# Substitutions in a helical minibinder against a zinc ribbon protein

A surface that mixes exposed hydrophobic groups with charges of both signs poses a difficult chemical problem: a binder must cover the former while compensating the latter for any water it displaces. The site considered here, on a zinc ribbon domain-containing protein from Actinomycetes, is such a surface. The starting design is a minibinder of 63 residues that meets it with two helices.

Target sequence: MAERGRSYRYVGPIELKAAVRPGDGGRRIGSAADFDGWITEQSAAELAEPFTFVVGMGGVLRLAPRRSEHVACAGGDMVRSAGEISFMREADRWTVSEVSNQSTGYCPDVTSRAEVARALDAAELQRPSGFTHEVVFRRCPDCQERNIVREDDFVCVFCGSDLPAAWNVDPTT

Starting binder sequence: PSPAQREKNERYMGQWRKAIADQEAWIAEYIRGVGSDDPADPKLASFRYYLMRYVRRLRELQQ

Predicted starting complex, target first:
Amino acid sequence: MAERGRSYRYVGPIELKAAVRPGDGGRRIGSAADFDGWITEQSAAELAEPFTFVVGMGGVLRLAPRRSEHVACAGGDMVRSAGEISFMREADRWTVSEVSNQSTGYCPDVTSRAEVARALDAAELQRPSGFTHEVVFRRCPDCQERNIVREDDFVCVFCGSDLPAAWNVDPTT
Amino acid sequence: PSPAQREKNERYMGQWRKAIADQEAWIAEYIRGVGSDDPADPKLASFRYYLMRYVRRLRELQQ
Repeated sequence: MAERGRSYRYVGPIELKAAVRPGDGGRRIGSAADFDGWITEQSAAELAEPFTFVVGMGGVLRLAPRRSEHVACAGGDMVRSAGEISFMREADRWTVSEVSNQSTGYCPDVTSRAEVARALDAAELQRPSGFTHEVVFRRCPDCQERNIVREDDFVCVFCGSDLPAAWNVDPTT
Repeated sequence: PSPAQREKNERYMGQWRKAIADQEAWIAEYIRGVGSDDPADPKLASFRYYLMRYVRRLRELQQ
């Protein structure tokens, strides 16, 4: 039986979460019709760049301009995943051309790709099998600094201690 | 420092230099993509915050 994916709480600067207002959330995209309505509102310049995305706790994709913080896109809430996403039009269909889990505010694990895939399938978007750009986040247990693992080298860039093999950014995990 | 600690410090400094270069690349790509270097942009401020932390730490290790 498939388990629901991990939830990710906001771990970025507290002032950015505090600045989130009611109504700031990204556009909910739960269907092909939602996506079709949203995409017609976007300028050519916006479509040439990635968008900020989250997958909310209900499993629904939310989209916002690239400059928007992930916590604002999430309406201040927890997420199932977060990152950046790009679209391109191929013939008469919209396709996801790039998708990443790049969000230092939520630090979602690469395994969150399953939640993203499910949310994109609900919008009937053609998509890659997973993230086209993966970011591996770890918290150093010794100094508590959050790290991005580079070159599969699990060493804290702040203090030199070993980083865990499994995702551990949330201190309660 | 011991030979083992020296080797760990050298690898660690290499990781920091790589982290700095990667962060600089992210900032440059972001600015090129959005078309502006607005210091009030919270994402840009966040990228620069982490860059400064990496640079400060590398400097400390070189002392």

All structures, and every judgement of whether binding rises, falls or holds, are computed rather than measured. Each variant is made by substitution in the best design so far.

## Gly33 to Arg

Binder Gly33, in the first helix, only grazes target Glu49 and Arg66. The Arg33 variant, set against the starting design, is predicted to be a far weaker binder. No reliable pose emerges, so the cause is uncertain, although a long cationic side chain may be crowded here or repelled by target Arg66. Glycine stays.

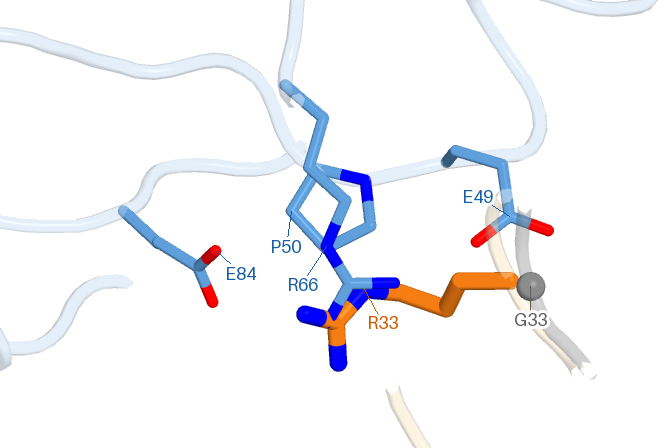
Gly33 to Arg, laid onto the earlier pose, with the old residue in gray, the new in orange and target Glu49, Pro50, Arg66 and Glu84 in blue. Dashes in these pictures mark polar contacts in a single prediction; only those that persist from model to model count as bonds in the text.

## Gln15 to Asn

In the first helix, binder Gln15 rests against target Asp153 and hydrogen-bonds to it. What asparagine produces is essentially unaltered predicted binding. The shorter amide keeps the hydrogen bond but gives up the packing, which suggests that this packing contributes little. The substitution is not carried forward.

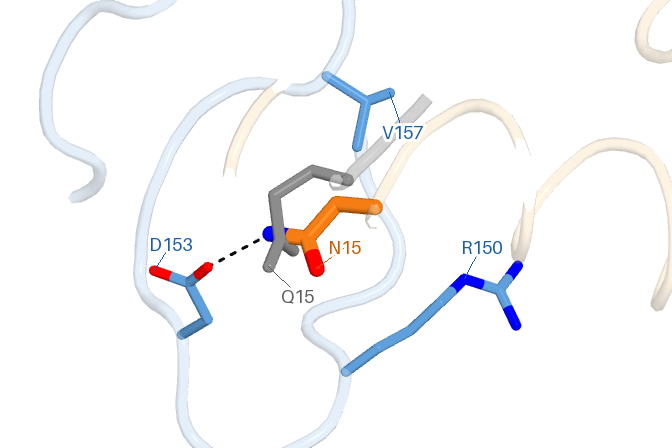
Gln15 to Asn, with target Arg150, Asp153 and Val157.

## Glu29 to His and Arg53 to Met

Binder Glu29, in the first helix, pairs with target Arg66 near the like charge of target Glu49. Binder Arg53, in the second, pairs with target Glu145 and lies against Phe158. Predicted binding after both substitutions is far worse than that of the starting design, and the binder cannot be placed with confidence. Losing both salt bridges is a plausible cause, but the effects cannot be separated. Neither substitution is kept.

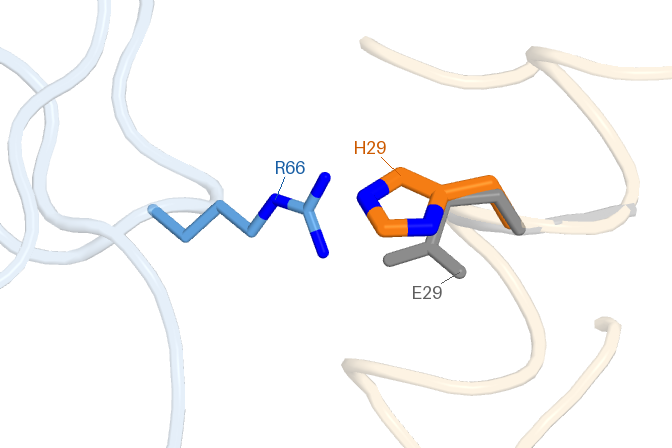
Glu29 to His, laid onto the earlier pose beside target Arg66.

## Tyr12 to Ile and Gly33 to Ala

Binder Tyr12, in the first helix, covers target Val157 to Gly160 and hydrogen-bonds to the backbone of Phe158 and Cys159. Binder Gly33 sits just within reach of target Glu49 and Arg66. In the variant with isoleucine and alanine, predicted recognition of the target is poorer. Without a dependable pose, contacts cannot show which substitution is responsible, and the starting design stands.

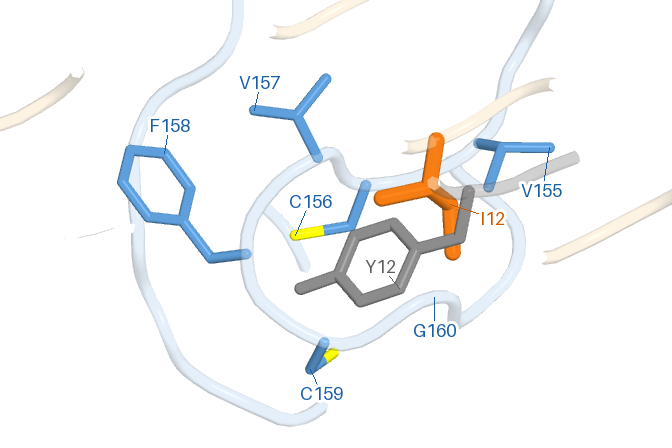
Tyr12 to Ile, with the target segment from Val155 to Gly160.

## Gln15 to Arg and Ala45 to Ile

Binder Gln15 offers target Asp153 a neutral hydrogen bond, while binder Ala45, in the second helix, has no persistent partner. As a result of the two substitutions, predicted affinity increases greatly. Arg15 forms a salt bridge with target Asp153 and touches Val155, Ile45 reaches target Leu16, and neighbouring binder Ser46 gains a hydrogen bond to target Glu69. Charge pairing and hydrophobic burial may both contribute, in unknown proportions. The variant becomes the best design so far.

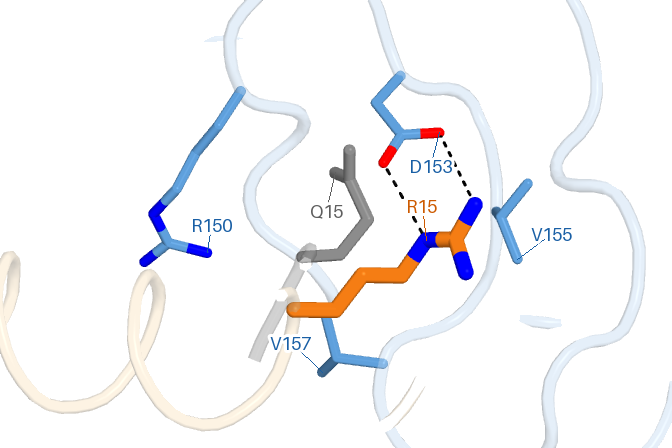
Gln15 to Arg, with target Arg150, Asp153, Val155 and Val157.

## Trp16 to Leu

Binder Trp16, in the first helix, lies against target Val157 and Phe158. Its replacement by leucine amounts to a predicted improvement. Binder Leu16 retains only the contact with Val157, while binder Tyr12 regains packing and a backbone hydrogen bond with target Cys159. The smaller side chain may let the helix settle more comfortably against this loop. Leucine is carried forward.

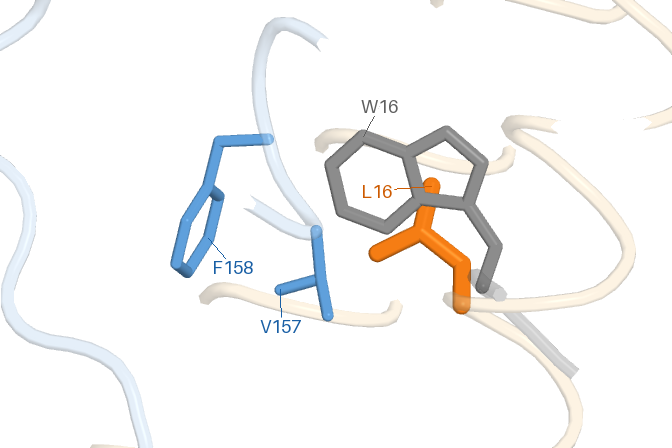
Trp16 to Leu, with target Val157 and Phe158.

## Ala19 to Gln

Binder Ala19, midway along the first helix, makes only marginal contact with target Arg150. The Gln19 variant, set against the best design so far, is a weaker binder in the prediction. Glutamine nevertheless hydrogen-bonds to the backbone of target Ile148 and meets Arg150 and Val157. These added contacts do not explain the loss, which may reflect crowding or the cost of desolvating an amide. Alanine stays.

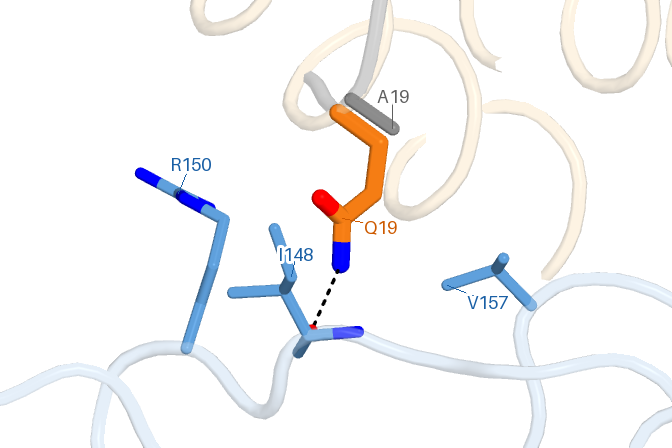
Ala19 to Gln, with target Ile148, Arg150 and Val157.

## Trp26 to Arg and Tyr50 to Glu

Binder Trp26, in the first helix, leans on target Gln102. Binder Tyr50, in the second, touches target Thr104 and hydrogen-bonds to its backbone and to Arg146. What the pair of substitutions produces is tighter predicted binding.

Arg26 still meets target Gln102 and adds a salt bridge to Glu84, while Glu50 still meets target Thr104 and forms one with Arg146. Binder Arg53 also gains a hydrogen bond to the backbone of target Arg146, despite their like charges. Better charge complementarity is a likely reason, though neither substitution can be credited alone. Both are kept.

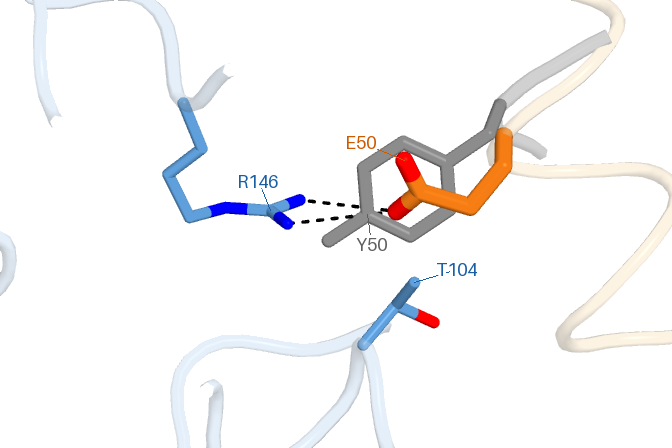
Tyr50 to Glu, with target Thr104 and Arg146.

## Asp22 to Glu and Gly33 to Ser

In the first helix, binder Asp22 pairs with target Arg150, and binder Gly33 scarcely reaches target Glu49 and Arg66. Modelled binding after both substitutions is on par with that of the best design so far. Glu22 preserves the salt bridge, and Ser33 hydrogen-bonds to Glu49 and Arg66, perhaps merely replacing bonds to water. Position 33 can thus accept a small side chain in this setting, but neither substitution is kept.

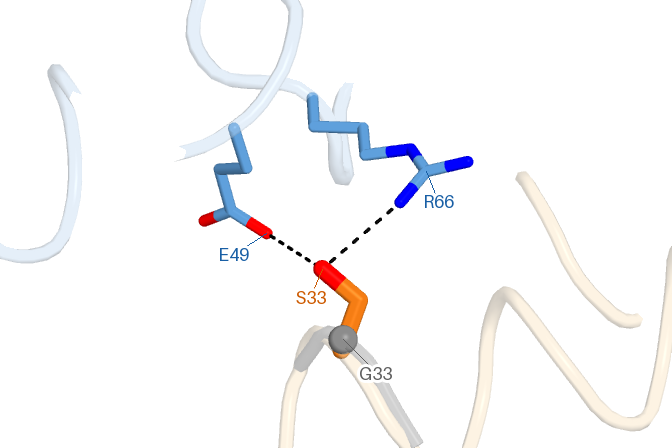
Gly33 to Ser, with target Glu49 and Arg66.

## Lys18 to His

Binder Lys18, in the first helix, only brushes target Glu151 in the current model. In the His18 variant, predicted recognition of the target is intact. Histidine lies against target Arg150 instead, apparently exchanging one peripheral contact for another of similar worth. Lysine stays.

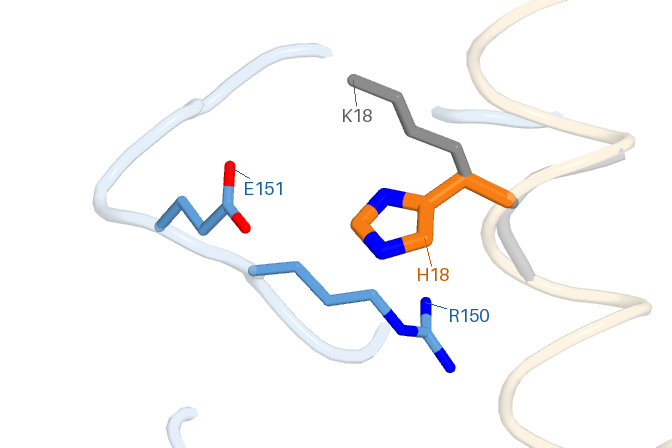
Lys18 to His, with target Arg150 and Glu151.

## Tyr12 to Thr

By this stage binder Tyr12 contacts only target Gly160 and no longer makes its backbone hydrogen bonds. As a result of substitution by threonine, computed affinity increases. Thr12 sits against target Phe158, and binder Lys8 takes over the contact with Gly160. A compact residue may fit this loop better than a large ring. The earlier isoleucine is no clean comparison, since it came with Ala33 in a different background. Threonine is carried forward.

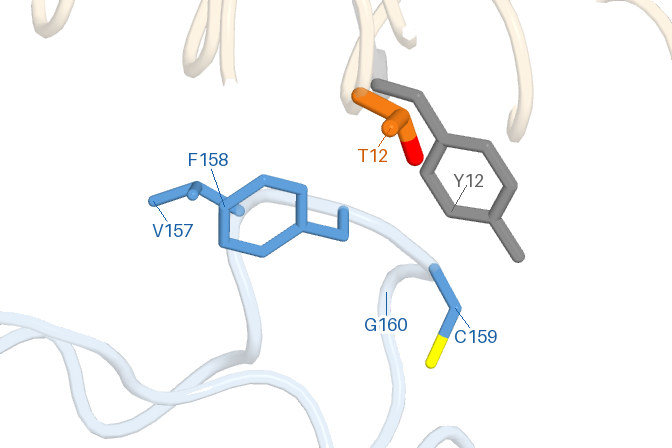
Tyr12 to Thr, with target Val157, Phe158, Cys159 and Gly160.

## Lys8 to Leu and Asp41 to Thr

Binder Lys8, early in the first helix, touches target Gly160, and binder Asp41, in the connecting loop, touches target Arg67. Together the substitutions amount to a neutral change in predicted binding. Leu8 only skims target Cys159 and Gly160, whereas Thr41 maintains the contact with Arg67. Neither original charge appears essential, and the variant is set aside.

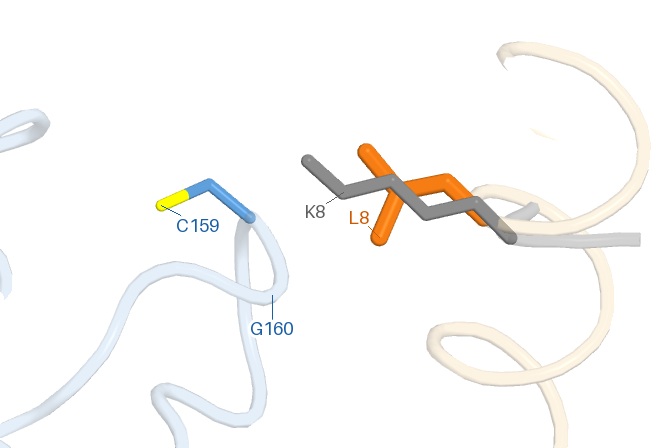
Lys8 to Leu, with target Cys159 and Gly160.

## Val34 to Ile

Binder Val34, at the far end of the first helix, has only slight contact with target Glu49 and Arg66. The Ile34 variant, set against the best design so far, is predicted to be an equivalent binder. Isoleucine lies against target Arg66 and Arg67, but these flexible, charged residues probably offer little hydrophobic reward. Valine stays.

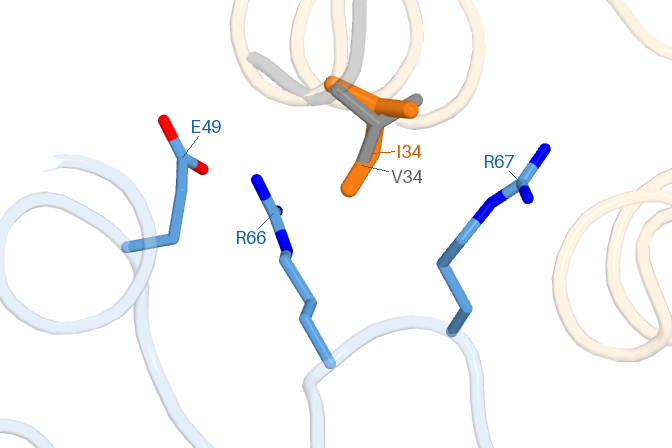
Val34 to Ile, with target Glu49, Arg66 and Arg67.

## Glu29 to Tyr and Asp41 to Ala

Binder Glu29 forms a salt bridge with target Arg66, and binder Asp41 rests against target Arg67. What tyrosine and alanine produce is much the same predicted binding. Both new residues hardly reach those arginines, but binder Tyr30 gains contact with target Arg67, and binder Lys43 with target Ser68, which may compensate. The salt bridge seems dispensable here, hinting that Met53 was the costlier part of the earlier variant with His29. Neither substitution is kept.

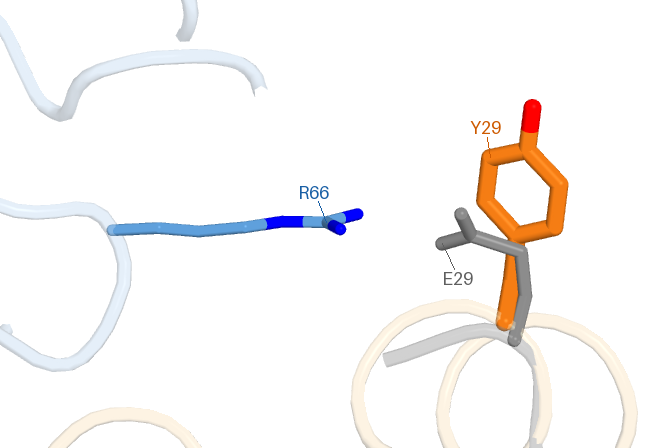
Glu29 to Tyr, with target Arg66.

## Arg57 to Phe

Binder Arg57, in the second helix, lies on target Phe158 and hydrogen-bonds to its backbone. Binding after substitution by phenylalanine is expected to match that of the best design so far. The ring contacts target Glu145 and Phe158, and binder Leu16 also reaches Phe158, so added packing may offset the lost hydrogen bond. Arginine stays.

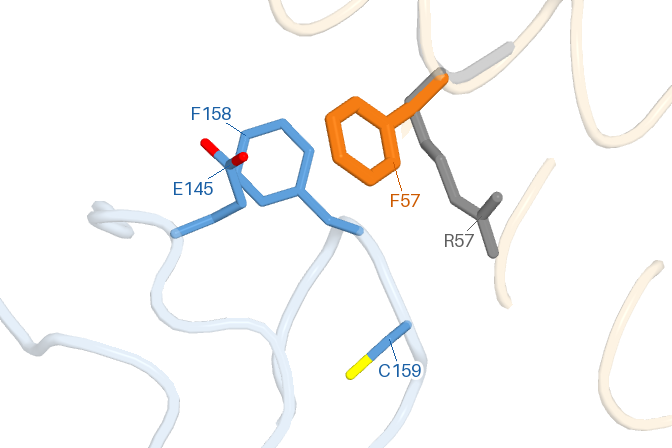
Arg57 to Phe, with target Glu145, Phe158 and Cys159.

## Tyr54 to Leu

Binder Tyr54, in the second helix, covers target Val157 and Phe158 and hydrogen-bonds to target Arg150. In the Leu54 variant, modelled recognition of the target is preserved. Leucine keeps only the contact with Phe158, suggesting that nonpolar cover of this ring is sufficient at this position. The substitution is not carried forward.

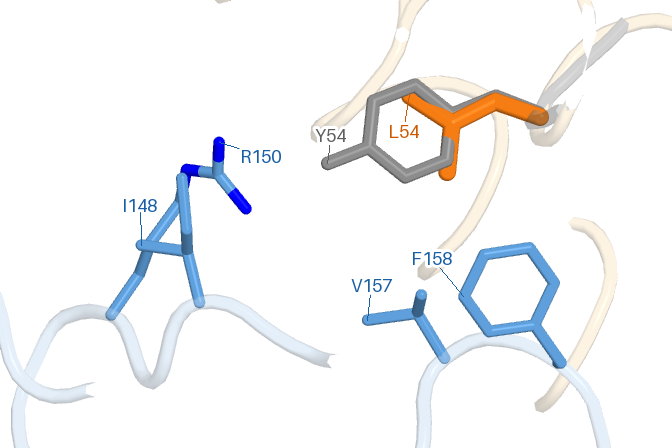
Tyr54 to Leu, with target Ile148, Arg150, Val157 and Phe158.

## The combined substitutions

The best design overall is the Tyr12 to Thr variant, which also carries Gln15 to Arg, Trp16 to Leu, Trp26 to Arg, Ala45 to Ile and Tyr50 to Glu. It is predicted to bind far better than the starting design, and its interface is modelled with confidence.

Final binder sequence: PSPAQREKNERTMGRLRKAIADQEARIAEYIRGVGSDDPADPKLISFRYELMRYVRRLRELQQ

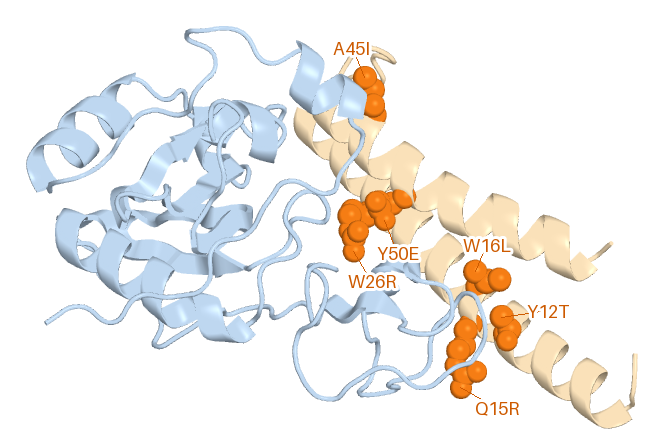
The final complex, with the target in pale blue, the binder in pale orange and the side chains that differ from the start as orange spheres.

The predictions favor a binder that surrounds target Val157 and Phe158, here through positions 12, 15, 16, 53, 54 and 57. Threonine at 12 and leucine at 16 fare better than the large aromatic residues they replace, while 54 accepts tyrosine or leucine and 57 accepts arginine or phenylalanine. Isoleucine at 45 supplies a separate hydrophobic contact with target Leu16.

Around these contacts, the favored side chains complement the target's charges: binder Arg15 faces target Asp153, an acid at 22 faces Arg150, Glu50 faces Arg146, and Arg53 faces Glu145. Binder Arg26 lies against target Gln102, but in the final model target Glu84 pairs with binder Lys43, which also hydrogen-bonds to target Thr52 and the backbone of Arg66. Lys43 is never varied, and the gains at 15 and 45, like those at 26 and 50, are supported only as pairs.

The predictions disfavor arginine at 33, glutamine in place of the small Ala19, and the combinations of His29 with Met53 and Ile12 with Ala33. The substitutions tried at 8, 18, 34 and 41 make little difference. On this target, the models favor suitable size and charge over the mere addition of contacts.